# Tuning an antibody Fv against a YbaB/EbfC family protein

Our target is a YbaB/EbfC family nucleoid-associated protein from Glycomyces.

Target sequence: MKEVEPMDAARQRLDEWKARMESHAADLAAANEELASVKATYQDPNGVVTITVDSSGNLTDLVLSTRVQRQAPEETARQIKDALAAAKRQAAQLTSEVAARRFGADSPTTKALTDYARSGLDPEES

Starting Fv, with its heavy chain (HC) and light chain (LC) each numbered sequentially: VH: EVQLVESGGGVVQPGRSLRLSCAASEFTFRFQGSHWVRQAPGKGLEWVALIHPDESIKYYADSVKGRFTISRDNSKNTLYLQMNSLRAEDTAVYYCARDYWEQGGTGGALAVWGQGTTVTVSS VL: EIVMTQSPAFMSATPGDKVNISCKASQDILNEVNWYQQKPGEAAIFIIQEASKLQPGISPRFSGSGYGTDFTLTINNIESEDAAYYFCLQKMDLPRTFGGGTKVEIK

Modelled complex:
Amino acid sequence: MKEVEPMDAARQRLDEWKARMESHAADLAAANEELASVKATYQDPNGVVTITVDSSGNLTDLVLSTRVQRQAPEETARQIKDALAAAKRQAAQLTSEVAARRFGADSPTTKALTDYARSGLDPEES
Amino acid sequence: EVQLVESGGGVVQPGRSLRLSCAASEFTFRFQGSHWVRQAPGKGLEWVALIHPDESIKYYADSVKGRFTISRDNSKNTLYLQMNSLRAEDTAVYYCARDYWEQGGTGGALAVWGQGTTVTVSS
Amino acid sequence: EIVMTQSPAFMSATPGDKVNISCKASQDILNEVNWYQQKPGEAAIFIIQEASKLQPGISPRFSGSGYGTDFTLTINNIESEDAAYYFCLQKMDLPRTFGGGTKVEIK
Repeated sequence: MKEVEPMDAARQRLDEWKARMESHAADLAAANEELASVKATYQDPNGVVTITVDSSGNLTDLVLSTRVQRQAPEETARQIKDALAAAKRQAAQLTSEVAARRFGADSPTTKALTDYARSGLDPEES
Repeated sequence: EVQLVESGGGVVQPGRSLRLSCAASEFTFRFQGSHWVRQAPGKGLEWVALIHPDESIKYYADSVKGRFTISRDNSKNTLYLQMNSLRAEDTAVYYCARDYWEQGGTGGALAVWGQGTTVTVSS
Repeated sequence: EIVMTQSPAFMSATPGDKVNISCKASQDILNEVNWYQQKPGEAAIFIIQEASKLQPGISPRFSGSGYGTDFTLTINNIESEDAAYYFCLQKMDLPRTFGGGTKVEIK
């Protein structure tokens, strides 16, 4: 077995520290990617409206049943608005769950992400 | 893959109670509608109950209204059917099924089913 | 409630046959019909959404058609693995109601 000189040992420790930092950066990047990929799909109880929102609360998909042809436009509009609000609440809940899994349920990071998601995805707050 | 597994079936006397469980393999089951459906021996399928993601919205078939209660525990990803005042005509294989909607329009109503659990009500 | 009348209740087919299964609704339900396949002791499999939309992973030998009250599930070039119970479901209204089912056997 060959003993490592003091300068070689220091360089090894620096290399190990650098590898740990690169691993942590990769973990954070994976977590951010999963958070950014959050999507929520909500359908009303009667199956008239199906809405998908992304992690920012943007409407990314809207599917209407053919039954909308047999109801007043005002009713369809109300169902869409209610479904969008519900989808946004679900997206916030999914964000909270991803954050809890990635960073721990009680971590400050999880709380910050959860609070941010709720403030940005809850359209009823003023 | 989404999987649903029913349990809690058995043989019970009329008037007794039984609680069925349906374990879901995915945490997202609570964001979709969930159903119980039953099939009596030699009969067709009969829809029993629905619970919406908003847990306050529940629907029941007339044949079970007032006797059965659908519920779920989101922390356990489990759907329940509490069956009270059981009758011989409640004898059936009970299936849980759930709606499954994805972006892009894949999926639909009662898209995923379990294998069923058998309830026999006899004296 | 909406009554779904499914026919036939039973059929026997030879590999390679084209078979049709009919569901008729007691009232206009637009395209609000789904089709399912169930083998004994197994979970039901979702085949067709809204009369005609074939589900991912389902053989293109299956197709569906219909609008209003009359609906058909078609199995082209039937194979032994298609032996099963087939059910339609209306999703227009609550309570959800099913057709009586069709048992398909392959000789």

Every structure we discuss is a computed model, and every binding outcome is a prediction rather than a measurement.

## 1. HC H52W, W101V and T106S

We begin with HC H52W, W101V and T106S together, and predicted binding improves. The histidine at HC 52 lies against target Y42 and P45 and hydrogen-bonds to the Q43 backbone, whereas tryptophan spreads its broader ring over D44 and P45.

At HC 101, valine gives up tryptophan's hydrogen bond to target Q43 and its packing against Q43 and T50, while the new HC S106 just reaches that surface. Bulk may be better placed over the target's loop than over its strands, but we cannot credit any one swap. All three enter our working design.

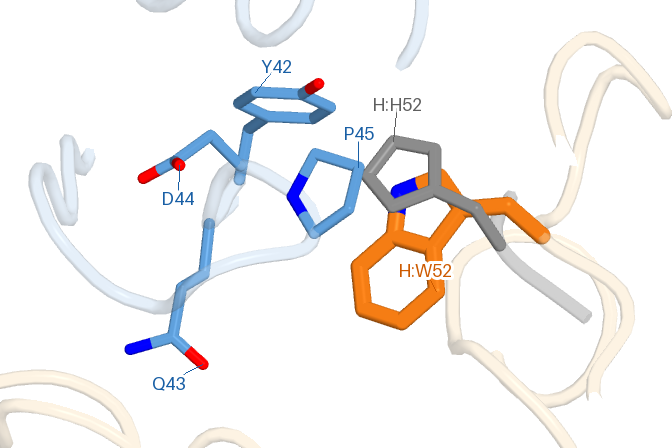
HC H52W beside target Y42, Q43, D44 and P45, with the old side chain gray, the new one orange and target residues blue. Throughout, dashed lines are the polar contacts of just the one model drawn; the description keeps to bonds found in a majority of the models.

## 2. HC G104A

Once HC G104A is introduced, the Fv becomes a weaker binder in the model. Glycine and alanine both merely graze target D61 and V63, and elsewhere LC N31 stops packing against target T66. Perhaps the binder's loop needs glycine's flexibility here. We keep the glycine.

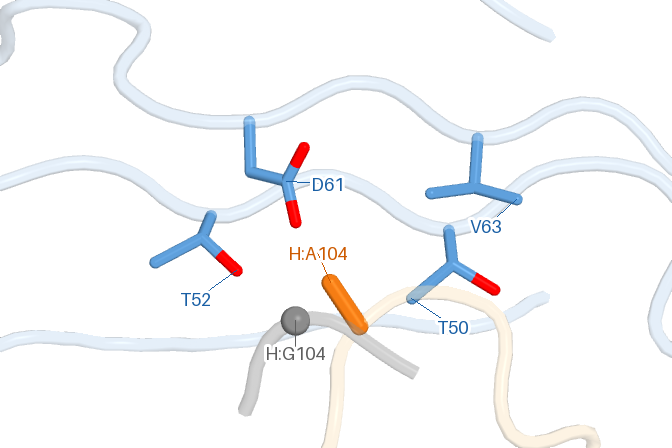
HC G104A with target T50, T52, D61 and V63.

## 3. HC R30D

If we apply HC R30D, binding is expected to go down. Neither residue holds a lasting contact, but the Fv shifts on the target. Hydrogen bonds form to target Y42 and D61, while HC F27 leaves target L94 and LC E32 loses its salt bridge to target R67. One possible cause is repulsion between the new aspartate and target E97. Arginine stays.

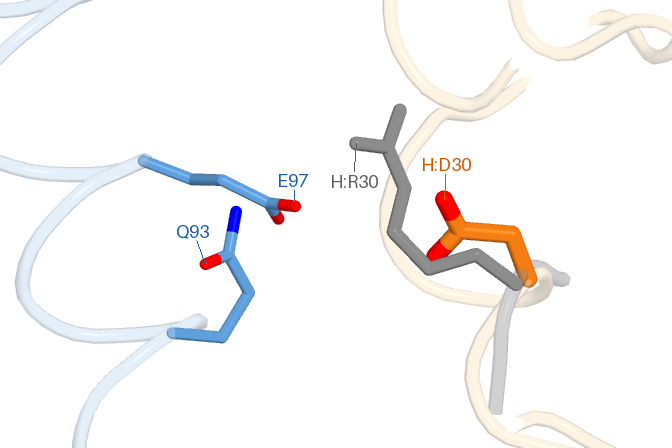
HC R30D with target Q93 and E97.

## 4. HC F27I, D99P and G107A

In this candidate, HC F27I, D99P and G107A leave predicted binding about the same. Phenylalanine rests on L94 and E97 in a target helix, while the smaller isoleucine only brushes E97. HC 99 and 107 touch the target lightly before and after.

A salt bridge from HC R30 to target E97 appears, as does packing of HC L50 against target P45, so gains may be offsetting losses. We take none of these swaps forward.

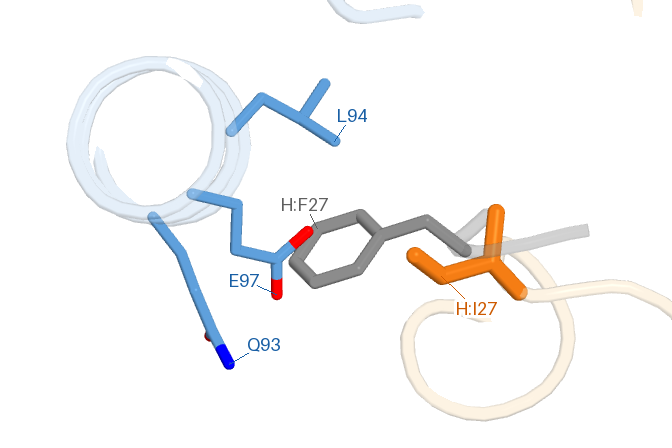
HC F27I beside target Q93, L94 and E97.

## 5. LC L94F

The sequence containing LC L94F is predicted to bind more tightly. Leucine at this CDR-L3 position has no consistent partner, whereas phenylalanine just reaches target N46. A flat ring can sit well against an asparagine amide, but the touch is light and LC N31 loses its packing against target T66, so the contacts explain little. The swap joins the working design.

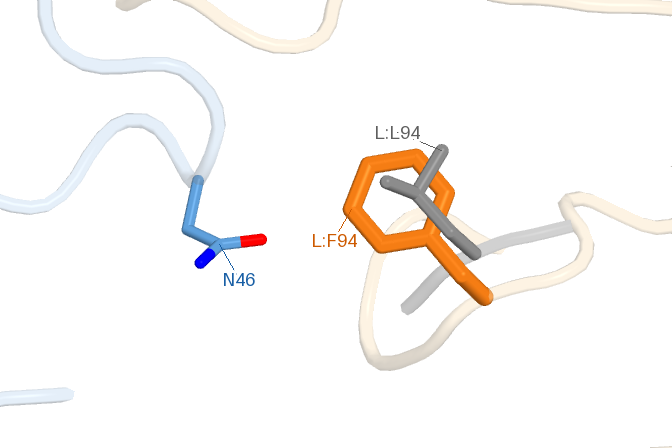
LC L94F with target N46.

## 6. HC P53Q

Adding HC P53Q should, by the model, make binding little different. Proline has no stable contact here, while glutamine leans on target Y42 and hydrogen-bonds to Q90. A polar group must give up bonds to water to make such a contact, which may cancel the benefit. We retain proline.

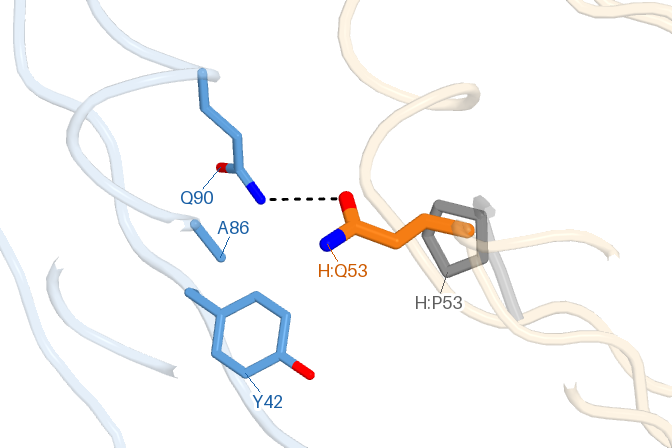
HC P53Q with target Y42, A86 and Q90.

## 7. HC F31P, HC G108P and LC L30Y

With HC F31P, HC G108P and LC L30Y, predicted binding suffers badly. HC F31 covers Q90, Q93 and L94 on the target helix, and proline keeps none of that. The Fv shifts, and HC F27 comes off the same helix.

At HC 108, proline presses against target P45 and N46, but glycine's backbone hydrogen bond with P45 disappears; remember that proline has no amide hydrogen to donate. Tyrosine at LC 30 meets target R67 and R70 much as leucine does. Losing the helix is a plausible cause, though the swaps are not separated. We discard all three.

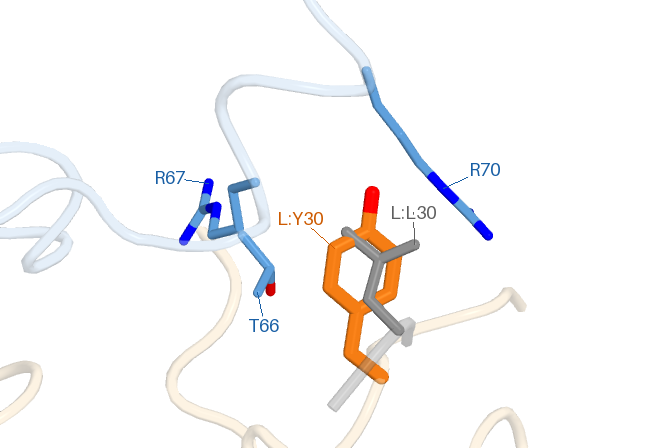
LC L30Y beside target T66, R67 and R70.

## 8. LC M92F

Once LC M92F is in place, the modelled binder is neither clearly tighter nor weaker. The backbone hydrogen bond to target R67 survives, and the ring adds packing against that arginine. However, LC E32 and K91 each lose a contact with it, so this looks like an even trade. Methionine remains.

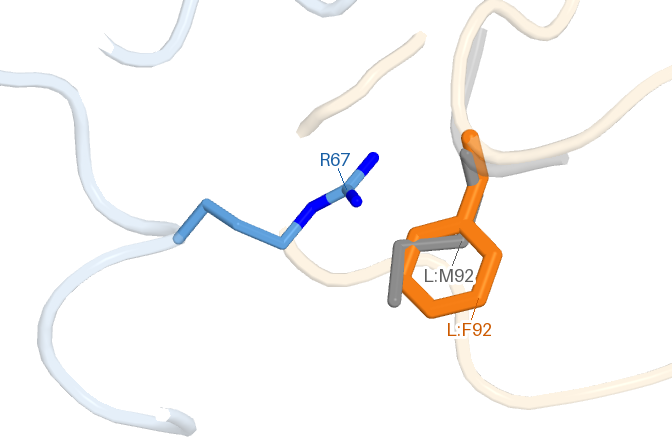
LC M92F with target R67.

## 9. HC I57K

If we make the swap HC I57K, predicted binding goes up. Neither side chain settles against the target, but its CDR-H2 neighbors gain contacts: HC L50 meets target P45, and HC W52 both packs against and hydrogen-bonds to target N46. The light chain loses some contacts with target R67 and P45.

Lysine generally suits a water-facing position better than isoleucine, so the benefit may be indirect, through how the binder's loop sits. We carry it forward.

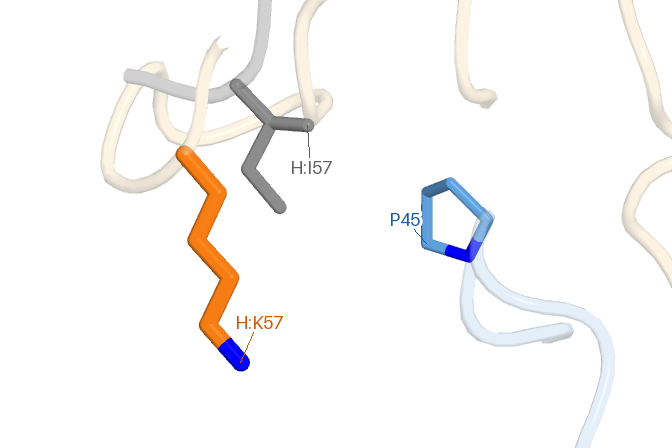
HC I57K with target P45.

## 10. HC V101I, LC K91A and LC M92Y

In this candidate, HC V101I, LC K91A and LC M92Y sharply reduce predicted binding. Isoleucine lies against target T41 and Q43 but lacks valine's backbone hydrogen bond to Q43. Alanine removes a positive charge near target R67, yet the backbone hydrogen bond from LC 91 goes too, while LC Y92 makes its own to that arginine.

Meanwhile HC L50 and W52 let go of target P45 and N46, respectively. That may matter, although LC R96 gains hydrogen bonds there, and we cannot single out a culprit. The working design stands.

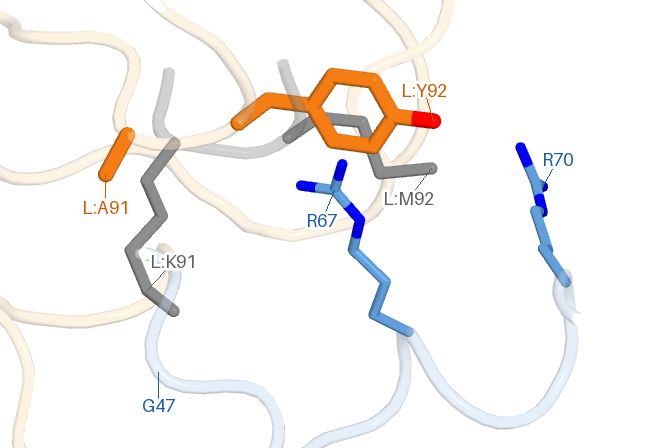
LC M92Y and K91A with target G47, R67 and R70.

## 11. HC Y100F, HC G105K and LC L30A

The sequence carrying HC Y100F, HC G105K and LC L30A is predicted to bind more loosely. Tyrosine rests on T41 and Q43 in a target strand, and phenylalanine does not hold that position. Alanine at LC 30 only skims target T66 and R70, which leucine covers.

HC K105 makes backbone hydrogen bonds to target Q43 and T50, where glycine only grazes T50 and V63. These apparently fail to repay the losses, which also include heavy-chain hydrogen bonds to target N46. We adopt none of the swaps.

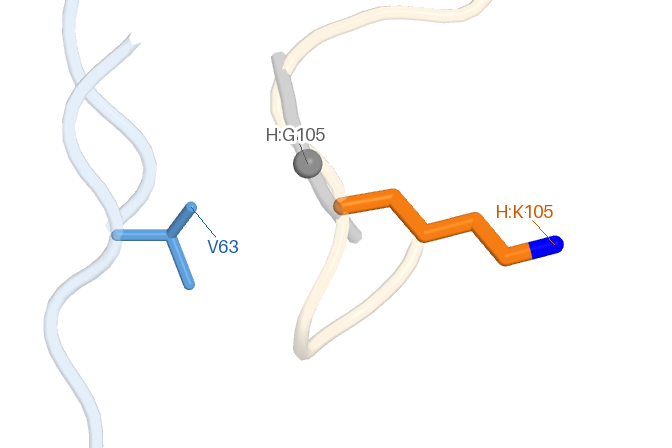
HC G105K with target V63.

## 12. HC G105S

Adding HC G105S is expected to leave binding about level. Serine replaces glycine's light touch with the same backbone hydrogen bonds to target Q43 and T50 that lysine makes, while HC D99 slips off target P45. With either residue, those bonds seem insufficient to improve the design. We stay with glycine.

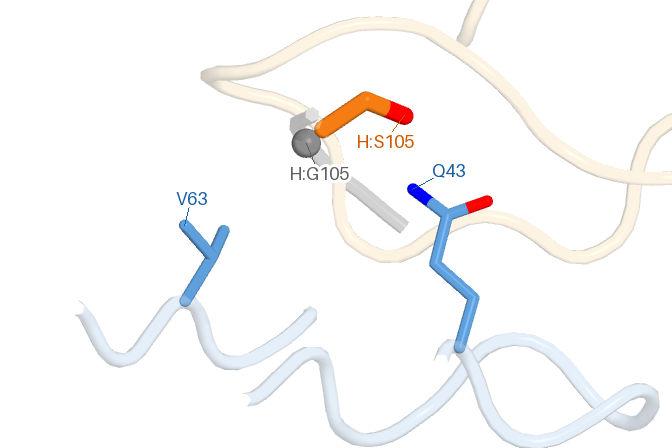
HC G105S with target Q43 and V63.

## 13. HC Y100I

As for HC Y100I, predicted binding suffers. Tyrosine's packing against target T41 and Q43 dwindles to a faint touch on Q43, and HC D99 leaves target P45. Since phenylalanine also loses this packing in candidate 11, both ring and hydroxyl may matter, though only the isoleucine swap is tested alone. Tyrosine stays.

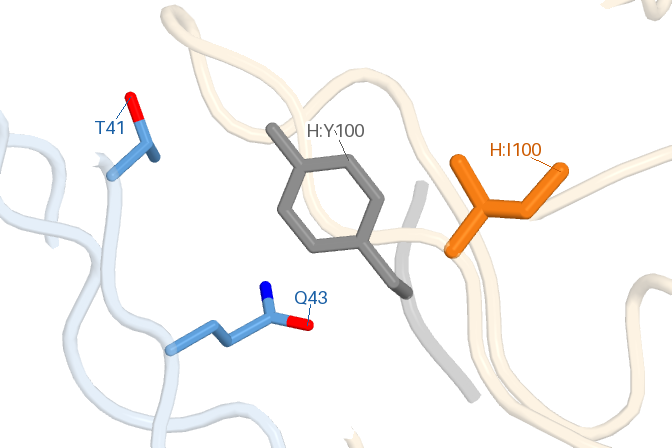
HC Y100I beside target T41 and Q43.

## 14. HC G108T

Once HC G108T is introduced, we have a weaker predicted binder. Glycine sits lightly against target D44, P45 and G47, whereas threonine only brushes Q43. HC W52 and Y59 also lose their hydrogen bonds to target N46. There may be little room for a side chain beside this loop, which would fit the proline in candidate 7 too. We keep glycine.

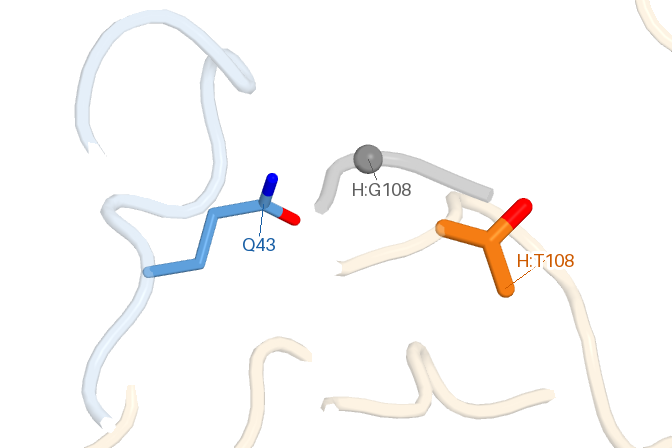
HC G108T with target Q43, the old binder superimposed on the new pose.

## What this target wants from a binder

Our best design carries HC H52W, I57K, W101V and T106S with LC L94F. It is predicted to bind far better than the start, and its interface is modelled with confidence.

Final sequence: VH: EVQLVESGGGVVQPGRSLRLSCAASEFTFRFQGSHWVRQAPGKGLEWVALIWPDESKKYYADSVKGRFTISRDNSKNTLYLQMNSLRAEDTAVYYCARDYVEQGGSGGALAVWGQGTTVTVSS VL: EIVMTQSPAFMSATPGDKVNISCKASQDILNEVNWYQQKPGEAAIFIIQEASKLQPGISPRFSGSGYGTDFTLTINNIESEDAAYYFCLQKMDFPRTFGGGTKVEIK

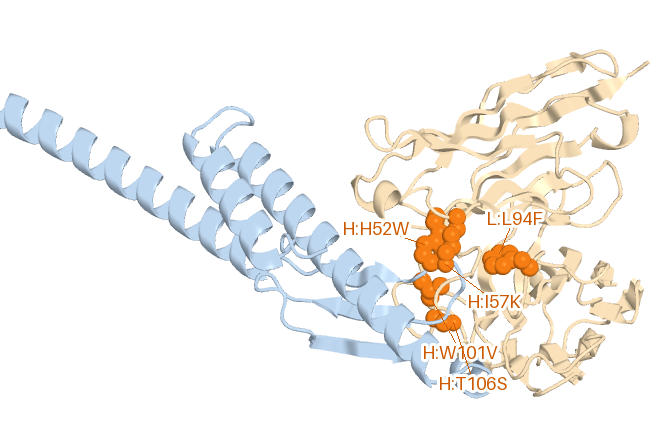
The whole final complex, with the target pale blue, the binder pale orange and side chains that differ from the start as orange spheres.

The predictions favor aromatic residues around the target's D44 to G47 loop: HC W52 and Y59 hydrogen-bond to target N46, and LC F94 lies against it. On the neighboring target strand, they favor tyrosine at HC 100 over target T41 and Q43, accompanied by a backbone hydrogen bond from HC V101.

The target's helices take large hydrophobic side chains, with HC F27 and F31 along target Q90 to E97, and LC L30 on target T66 and R70. Acidic LC D28 and E32 pair with target R70 and R67, respectively. Away from direct contact, lysine is preferred to isoleucine at HC 57.

The models argue against aspartate at HC 30, isoleucine at HC 100 and replacing the glycines at HC 104 and 108. Less certainly, since those swaps come in groups, they discourage stripping bulk from HC F31 or LC L30. Above all, they favor preserving the surrounding interface, because an extra hydrogen bond or ring contact alone need not improve predicted binding.